# Editing a minibinder against a DUF6922 domain-containing protein

The site on this DUF6922 domain-containing protein poses a mixed chemical problem. Its helices and loops place leucines and isoleucines beside charged side chains and polar backbone groups, and any polar group that a binder covers must give up some of its water. The binder here is a 94-residue minibinder.

Target sequence: MLKQATVWSKSVGKLDKNKDKEYIVNQVLMYGSLGEIADLKQSYGIDEIKRIFVEKPSQIYSKPAFNLIKNIILKINADLDMGRYIKSVY

Starting binder sequence: SKEEQHEKIVKFAEEQLEFIRKQKKEGKLSYEALRKKLEEMRGQNPHMFRLHMKILKYVSLKNIESLHVILLNRIKAVPPVTFEEVDEFSDMLE

Here is the predicted structure of the unmutated complex.
């Protein structure tokens, strides 16, 4: 079950799992509990989560989170531009 | 209870992170030392033992501390975390 703290920029009751998929995936990968991350696999499948992380990232990640997600959770071998992921700096 | 499971999960994660930090400070950080520490903690929480052993397979020593900080912070941010959730996350990792 998706918690409001994970998706703070939208009310949980107003989220559509299909229309808001890109937002939900990025938010859960960065901020989700262990259970919420595992539930992403059941909800969308690992291939779709990988596609979204690669093609439609949000700039919300820390460097450690990016490393965990890319190399351990998703096991993406391709080079990724970390600049697309890391929270914007001035 | 879920609260008791959560407390045991946090305790395990905190103890391992503290050990990592101590080994780094003393210049002794190694996979062997980390494995040995985890084996000593196995009886405390076999669910967290299994998760941490999987993590050791995939993470470099350079990144191990930061990974454990992220993991601990996620556990604390969304209580309560249960043994079932730890096992589900472990299974997701392969």
């Amino acid at each position: 079950m998706l918690k409001q703290a994970t998706v703070w920029s939208k009310s949980v009751g107003k989220l559509d799992k299909n229309k808001d998929k890109e937002y939900i995936v990025n938010q859960v990968l960065m901020y989700g509990s262990l259970g919420e991350i595992a539930d992403l696999k059941q909800s969308y499948g690992i291939d779709e989560i990988k596609r979204i992380f690669v093609e439609k990232p949000s700039q919300i990640y820390s460097k450690p989170a990016f490393n965990l997600i890319k190399n351990i959770i998703l096991k993406i071998n391709a080079d990724l531009d970390m600049g697309r992921y890391i929270k914007s700096v001035y | 209870s879920k609260e008791e499971q959560h407390e045991k999960i946090v305790k395990f994660a905190e103890e391992q992170l503290e050990f990592i930090r101590k080994q780094k400070k003393e210049g002794k950080l190694s996979y062997e030392a980390l494995r040995k520490k985890l084996e000593e903690m196995r009886g405390q929480n076999p669910h967290m033992f299994r998760l941490h052993m999987k993590i050791l397979k995939y993470v470099s020593l350079k990144n191990i501390e930061s990974l454990h900080v992220i993991l601990l912070n996620r556990i604390k941010a969304v209580p309560p975390v249960t043994f079932e959730e730890v096992d589900e996350f472990s299974d997701m990792l392969e």

All structures and binding effects here are model predictions, so experiments might show something different. Edits always refer to the binder, and each design is built from and compared with the best design so far.

## Design 1

Q: Is predicted binding preserved, improved, or reduced following Y58M?

A: Improved, and the edit is kept. In binder helix 3, tyrosine and methionine both lie against target I72 and K75. A flexible methionine may fit them more easily than a rigid ring, but the unchanged partners leave the gain unexplained.

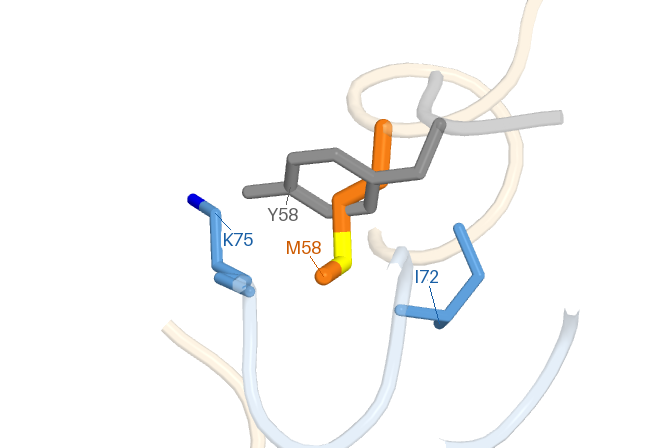
Y58M beside target I72 and K75, with the old side chain gray, the new one orange and target residues blue. Only one of the repeated predictions is pictured each time, with dashes for its possible hydrogen bonds; the text counts only contacts that most of the models share.

## Design 2

Q: Evaluate V78H: better binder, worse binder, or equivalent?

A: A better binder, as modelled, and the edit is kept. Valine in this binder loop rests on target K3 and S33. Histidine sits against target G32 and S33 and hydrogen-bonds to the backbone of Y31. Valine's side chain cannot form such a bond, which probably explains the gain.

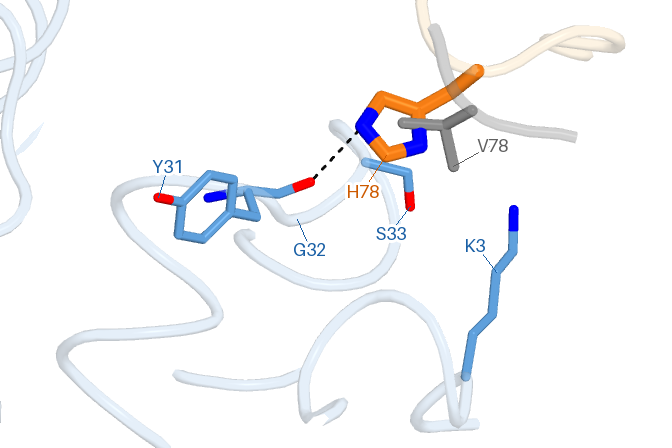
V78H with target K3, Y31, G32 and S33.

## Design 3

Q: Is E88R predicted to be an improvement on the best design so far?

A: Yes, an improvement, and it carries forward. Glutamate in binder helix 5 puts a negative charge near target D39. Arginine forms a salt bridge with that aspartate and a hydrogen bond to the target backbone at G35. Either the relief of repulsion or the new bonds could be responsible.

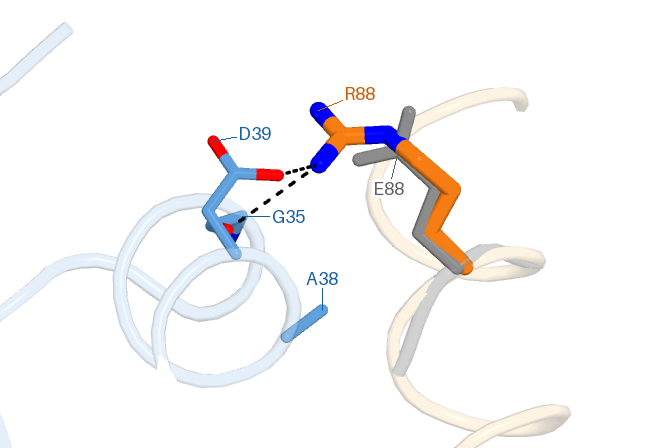
E88R with target G35, A38 and D39.

## Design 4

Q: Characterise the binding outcome of H78V.

A: Impaired binding is predicted, so histidine stays. Valine still touches target S33, but gives up the contact with G32 and the hydrogen bonds to the Y31 and S33 backbone. This supports the idea that the target loop suits a polar partner.

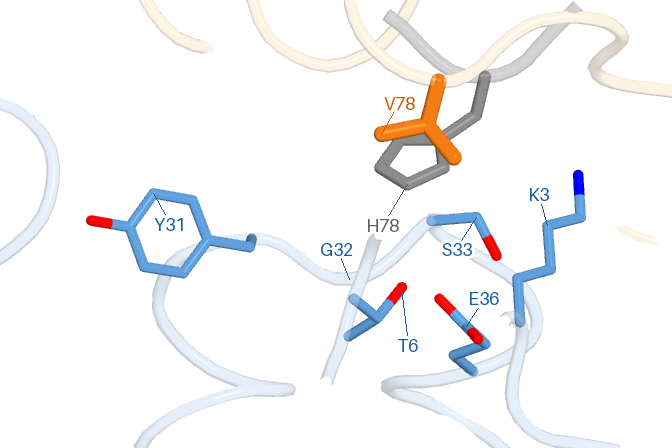
H78V near target Y31, G32 and S33.

## Design 5

Q: Could L93Y cost the binder some of its grip on the target?

A: Yes, the predicted grip loosens, and leucine stays. In binder helix 5, both residues meet target I72 and I73, and tyrosine adds a hydrogen bond to the I72 backbone. However, binder M92 shifts from target I73 to A38. The larger ring may disturb the nonpolar packing by more than its bond repays.

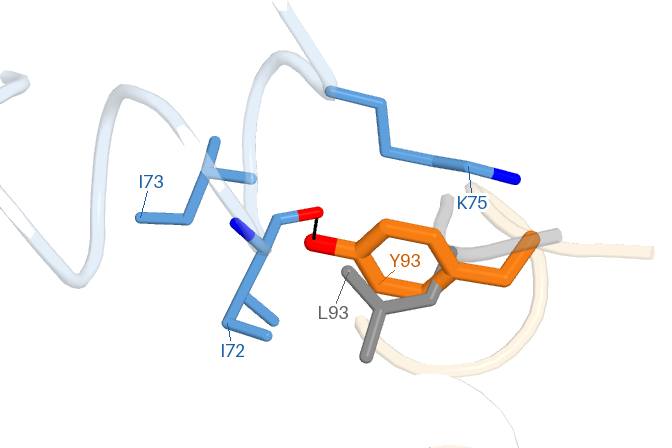
L93Y with target I72, I73 and K75.

## Design 6

Q: Is predicted binding preserved, improved, or reduced following L67I/I70G?

A: Improved, and both edits in binder helix 4 are kept. Isoleucine at 67 retains leucine's contacts with target L68 and I72 and adds N67. Glycine at 70 largely gives up contact with target P64, A65 and L68. Meanwhile, binder S66 gains a hydrogen bond to target N67, and binder I55 reaches target I72. Removing bulk may let the helix settle differently, but neither edit can be credited alone.

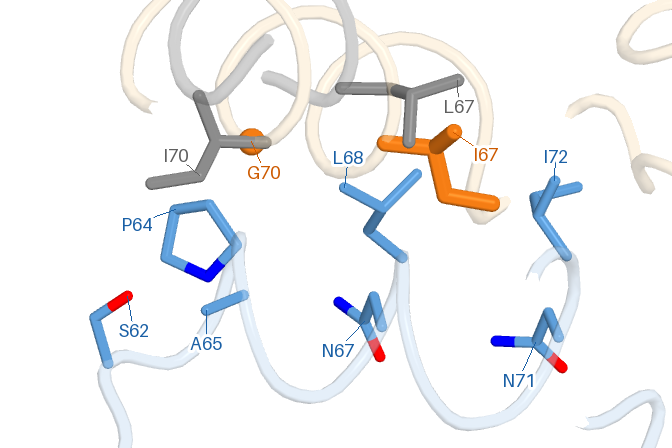
L67I/I70G with target P64, A65, N67, L68 and I72.

## Design 7

Q: Evaluate M58Y: better binder, worse binder, or equivalent?

A: Equivalent in the prediction, so methionine stays. Tyrosine holds on to target K75 but loses I72, while binder L93 picks up target I73. Methionine's earlier advantage does not reappear, suggesting that it depends on the surrounding residues.

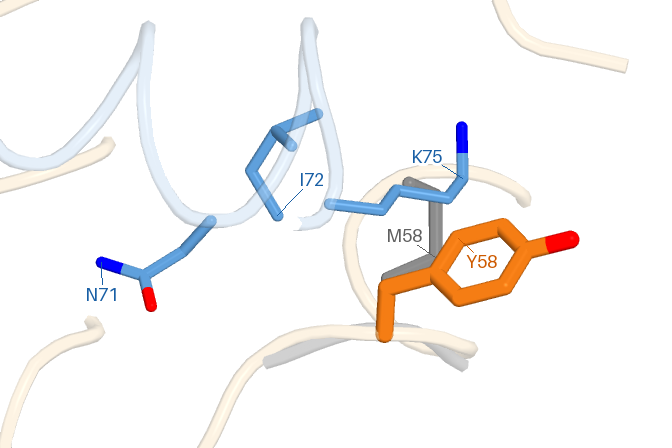
M58Y with target N71, I72 and K75.

## Design 8

Q: Is I55L/E85Y predicted to improve on the best design so far?

A: No, a large step backward, and neither edit is kept. Leucine at 55, in binder helix 3, touches target I72 as isoleucine does. In binder helix 5, tyrosine loses glutamate's hydrogen bonds to target S33 and the backbone of L34 and G35, and makes little contact. Binder H78 and R88 also lose bonds to the target backbone. The contacts point toward the bulky tyrosine, but the paired edits prevent firm blame.

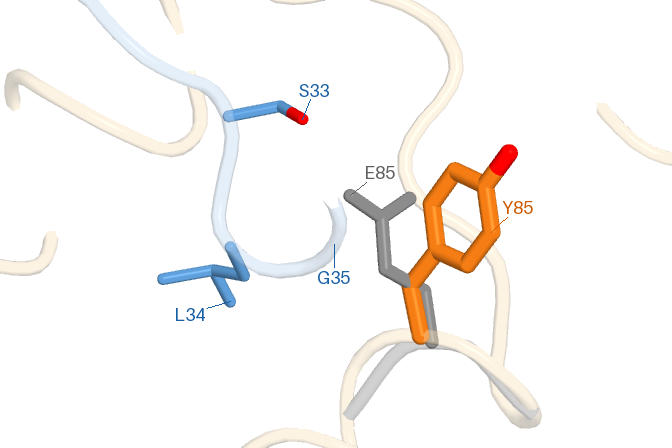
E85Y with target S33, L34 and G35.

## Design 9

Q: Characterise the binding outcome of H78G/E85D.

A: Binding is predicted to be impaired, and both edits are dropped. Glycine removes histidine's hydrogen bonds to the target backbone at Y31, G32 and S33. Aspartate keeps glutamate's charge and touches target G35, but loses the bonds to S33, L34 and G35, perhaps because it is shorter. Either loss could contribute, and the first agrees with the result for H78V.

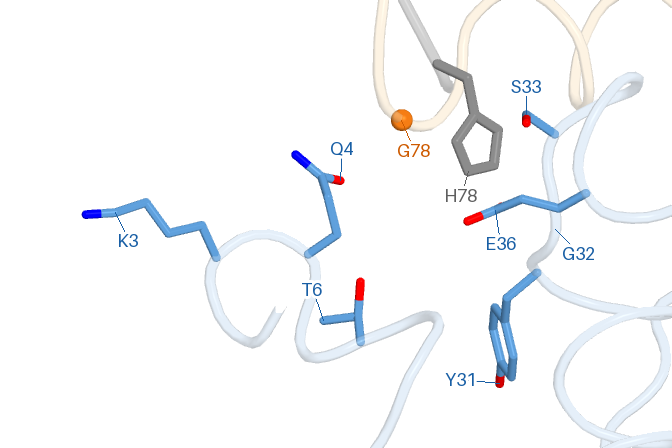
H78G near target Q4, Y31, G32 and S33.

## Design 10

Q: Could R74M cost the binder some of its grip?

A: No, the modelled grip stays about as before, and arginine remains. From binder helix 4, arginine hydrogen-bonds to the target backbone at V28, L29, M30 and G32. Methionine loses these bonds but still covers target L34 and I37. The bonds may only just repay the cost of taking arginine out of water.

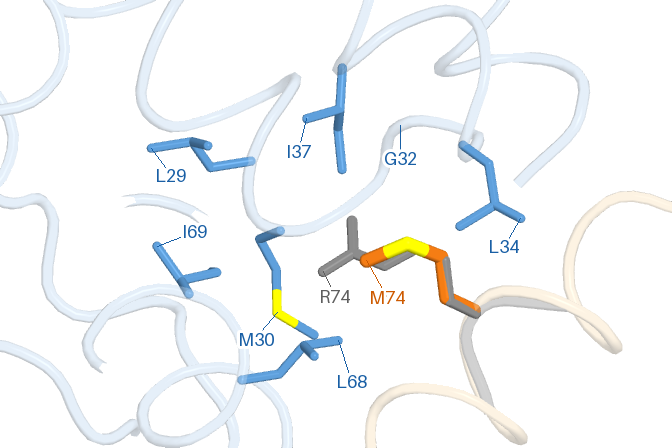
R74M with target L29, M30, G32, L34 and I37.

## Design 11

Q: Is predicted binding preserved, improved, or reduced following E94D?

A: Preserved, and the edit is not adopted. The binder's last residue only grazes target K41 and K75 with either acid, so shortening it has little to disturb.

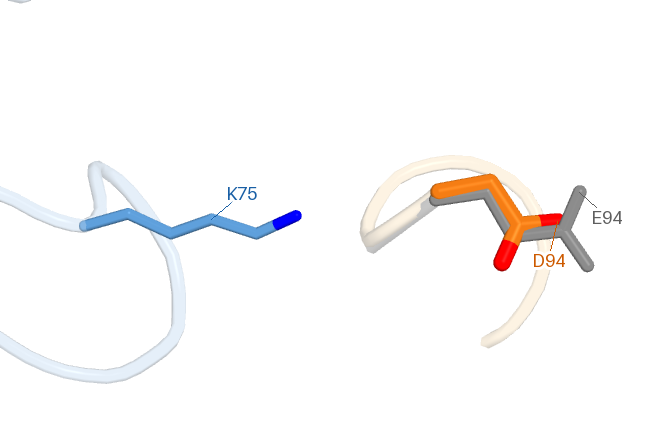
E94D near target K75.

## Design 12

Q: Evaluate V59I: better binder, worse binder, or equivalent?

A: Equivalent, as computed, so valine stays. Both side chains in this binder loop scarcely reach target I72. A new contact between binder I67 and target N71 brings no evident benefit.

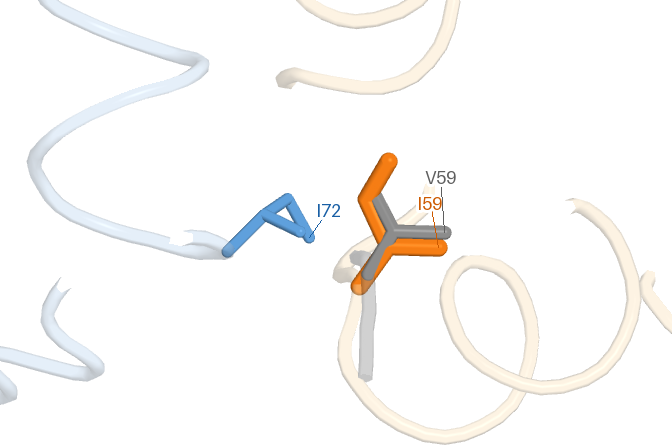
V59I near target I72.

## Design 13

Q: Is E94K predicted to be an improvement on the best design so far?

A: No, roughly equal, and glutamate stays. Glutamate is at the fringe of target K41 and K75, and lysine only brushes K75. Tolerance of a reversed charge suggests that this end of the binder contributes little.

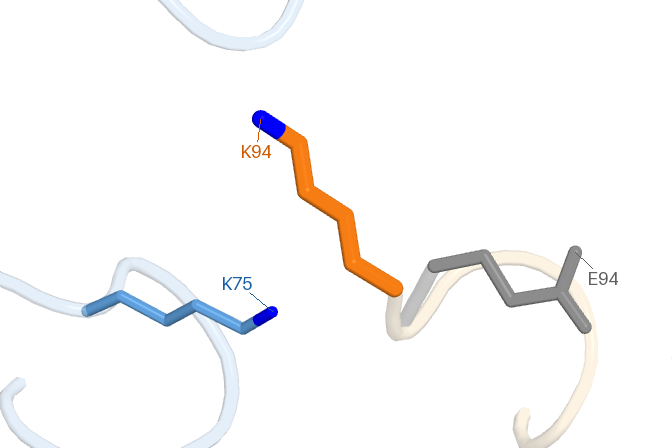
E94K near target K75.

## Design 14

Q: Characterise the binding outcome of R88V.

A: Predicted binding is essentially unchanged, and arginine stays. Valine loses the salt bridge to target D39 and the bond to the G35 backbone, and just skims A38. The earlier gain from E88R therefore probably owes more to removing a repelling charge than to adding bonds.

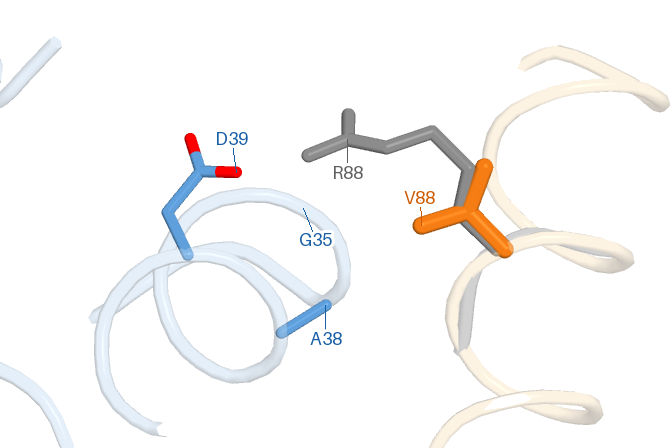
R88V with target G35, A38 and D39.

## Design 15

Q: Could V69N loosen the binder's grip on the target?

A: No, the expected grip is much the same, and valine stays. Both residues lean on target P64 from binder helix 4. This contact seems to accept a polar or nonpolar side chain of similar size.

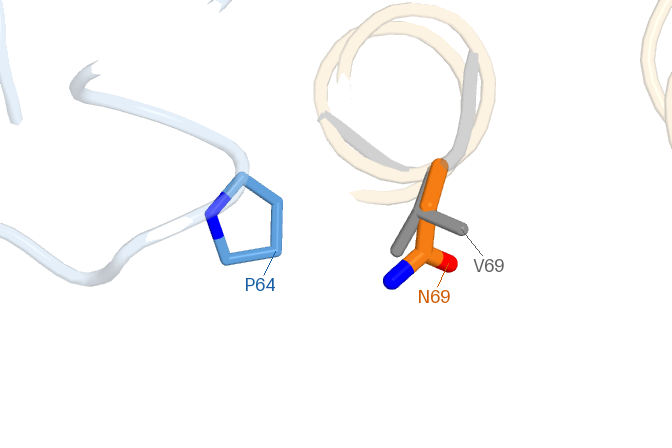
V69N beside target P64.

## Design 16

Q: Is predicted binding preserved, improved, or reduced following R74P/E85K?

A: Preserved, and the pair is not adopted. Proline loses arginine's bonds to the target backbone, and lysine loses glutamate's bonds to target S33, L34 and G35. Proline also tends to disrupt helices. Binder I75 and L93 gain contacts with target L34 and I73, respectively, which may compensate, but the contacts do not fully explain this tolerance.

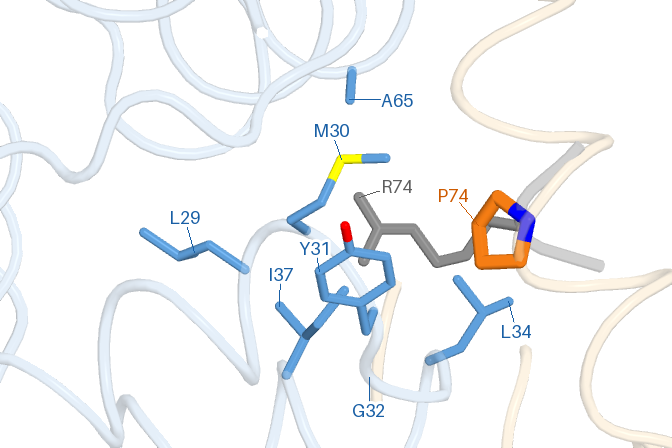
R74P with target L29, M30, G32 and L34.

## Design 17

Q: Evaluate G70K: better binder, worse binder, or equivalent?

A: A far worse binder in the prediction, so glycine stays. Lysine presses against target P64 and A65, which glycine hardly reaches. Binder S66 loses its hydrogen bond to target N67, and binder V69 leaves target P64. The long, charged side chain probably displaces this part of binder helix 4.

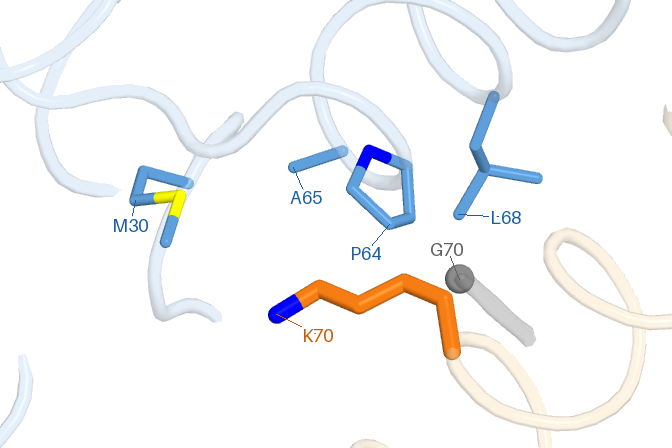
G70K with target M30, P64, A65 and L68.

## What this target wants

The best design overall is design 6, which carries Y58M/L67I/I70G/V78H/E88R. It is predicted to bind far better than the start, and its interface is modelled with confidence.

Final binder sequence: SKEEQHEKIVKFAEEQLEFIRKQKKEGKLSYEALRKKLEEMRGQNPHMFRLHMKILKMVSLKNIESIHVGLLNRIKAHPPVTFEEVDRFSDMLE

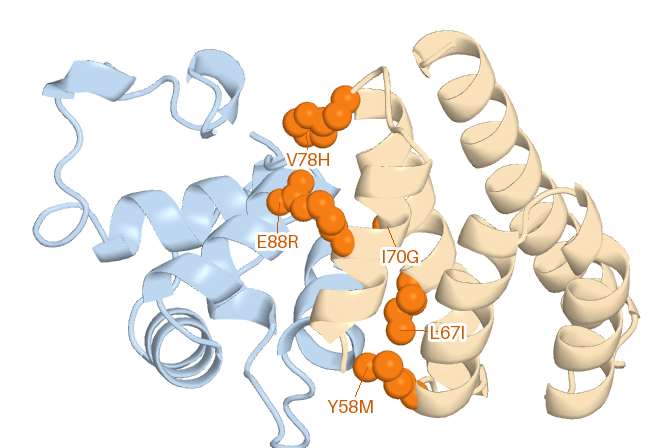
The final complex, with the target pale blue, the binder pale orange and side chains that differ from the start as orange spheres.

The predictions favor nonpolar cover for the target's nonpolar residues. Binder I55, M58, I67 and L93 gather around target I72, while binder F89 covers target L34, I37 and I73, with binder M92 alongside. For the target loop from Y31 to S33, they favor a hydrogen-bonding histidine at binder position 78.

Binder position 88 does well with arginine or valine, apparently because neither repels target D39. Glycine is favored at binder position 70, together with isoleucine at 67. Binder R74 and E85 bond to the target backbone, yet can be replaced together with little predicted change, so a modelled bond need not be an essential one. Binder positions 59, 69 and 94 tolerate the edits tried.

In the binder, the predictions favor avoiding lysine at 70, valine at 78, glutamate at 88 and tyrosine at 93, as well as the pairs I55L/E85Y and H78G/E85D.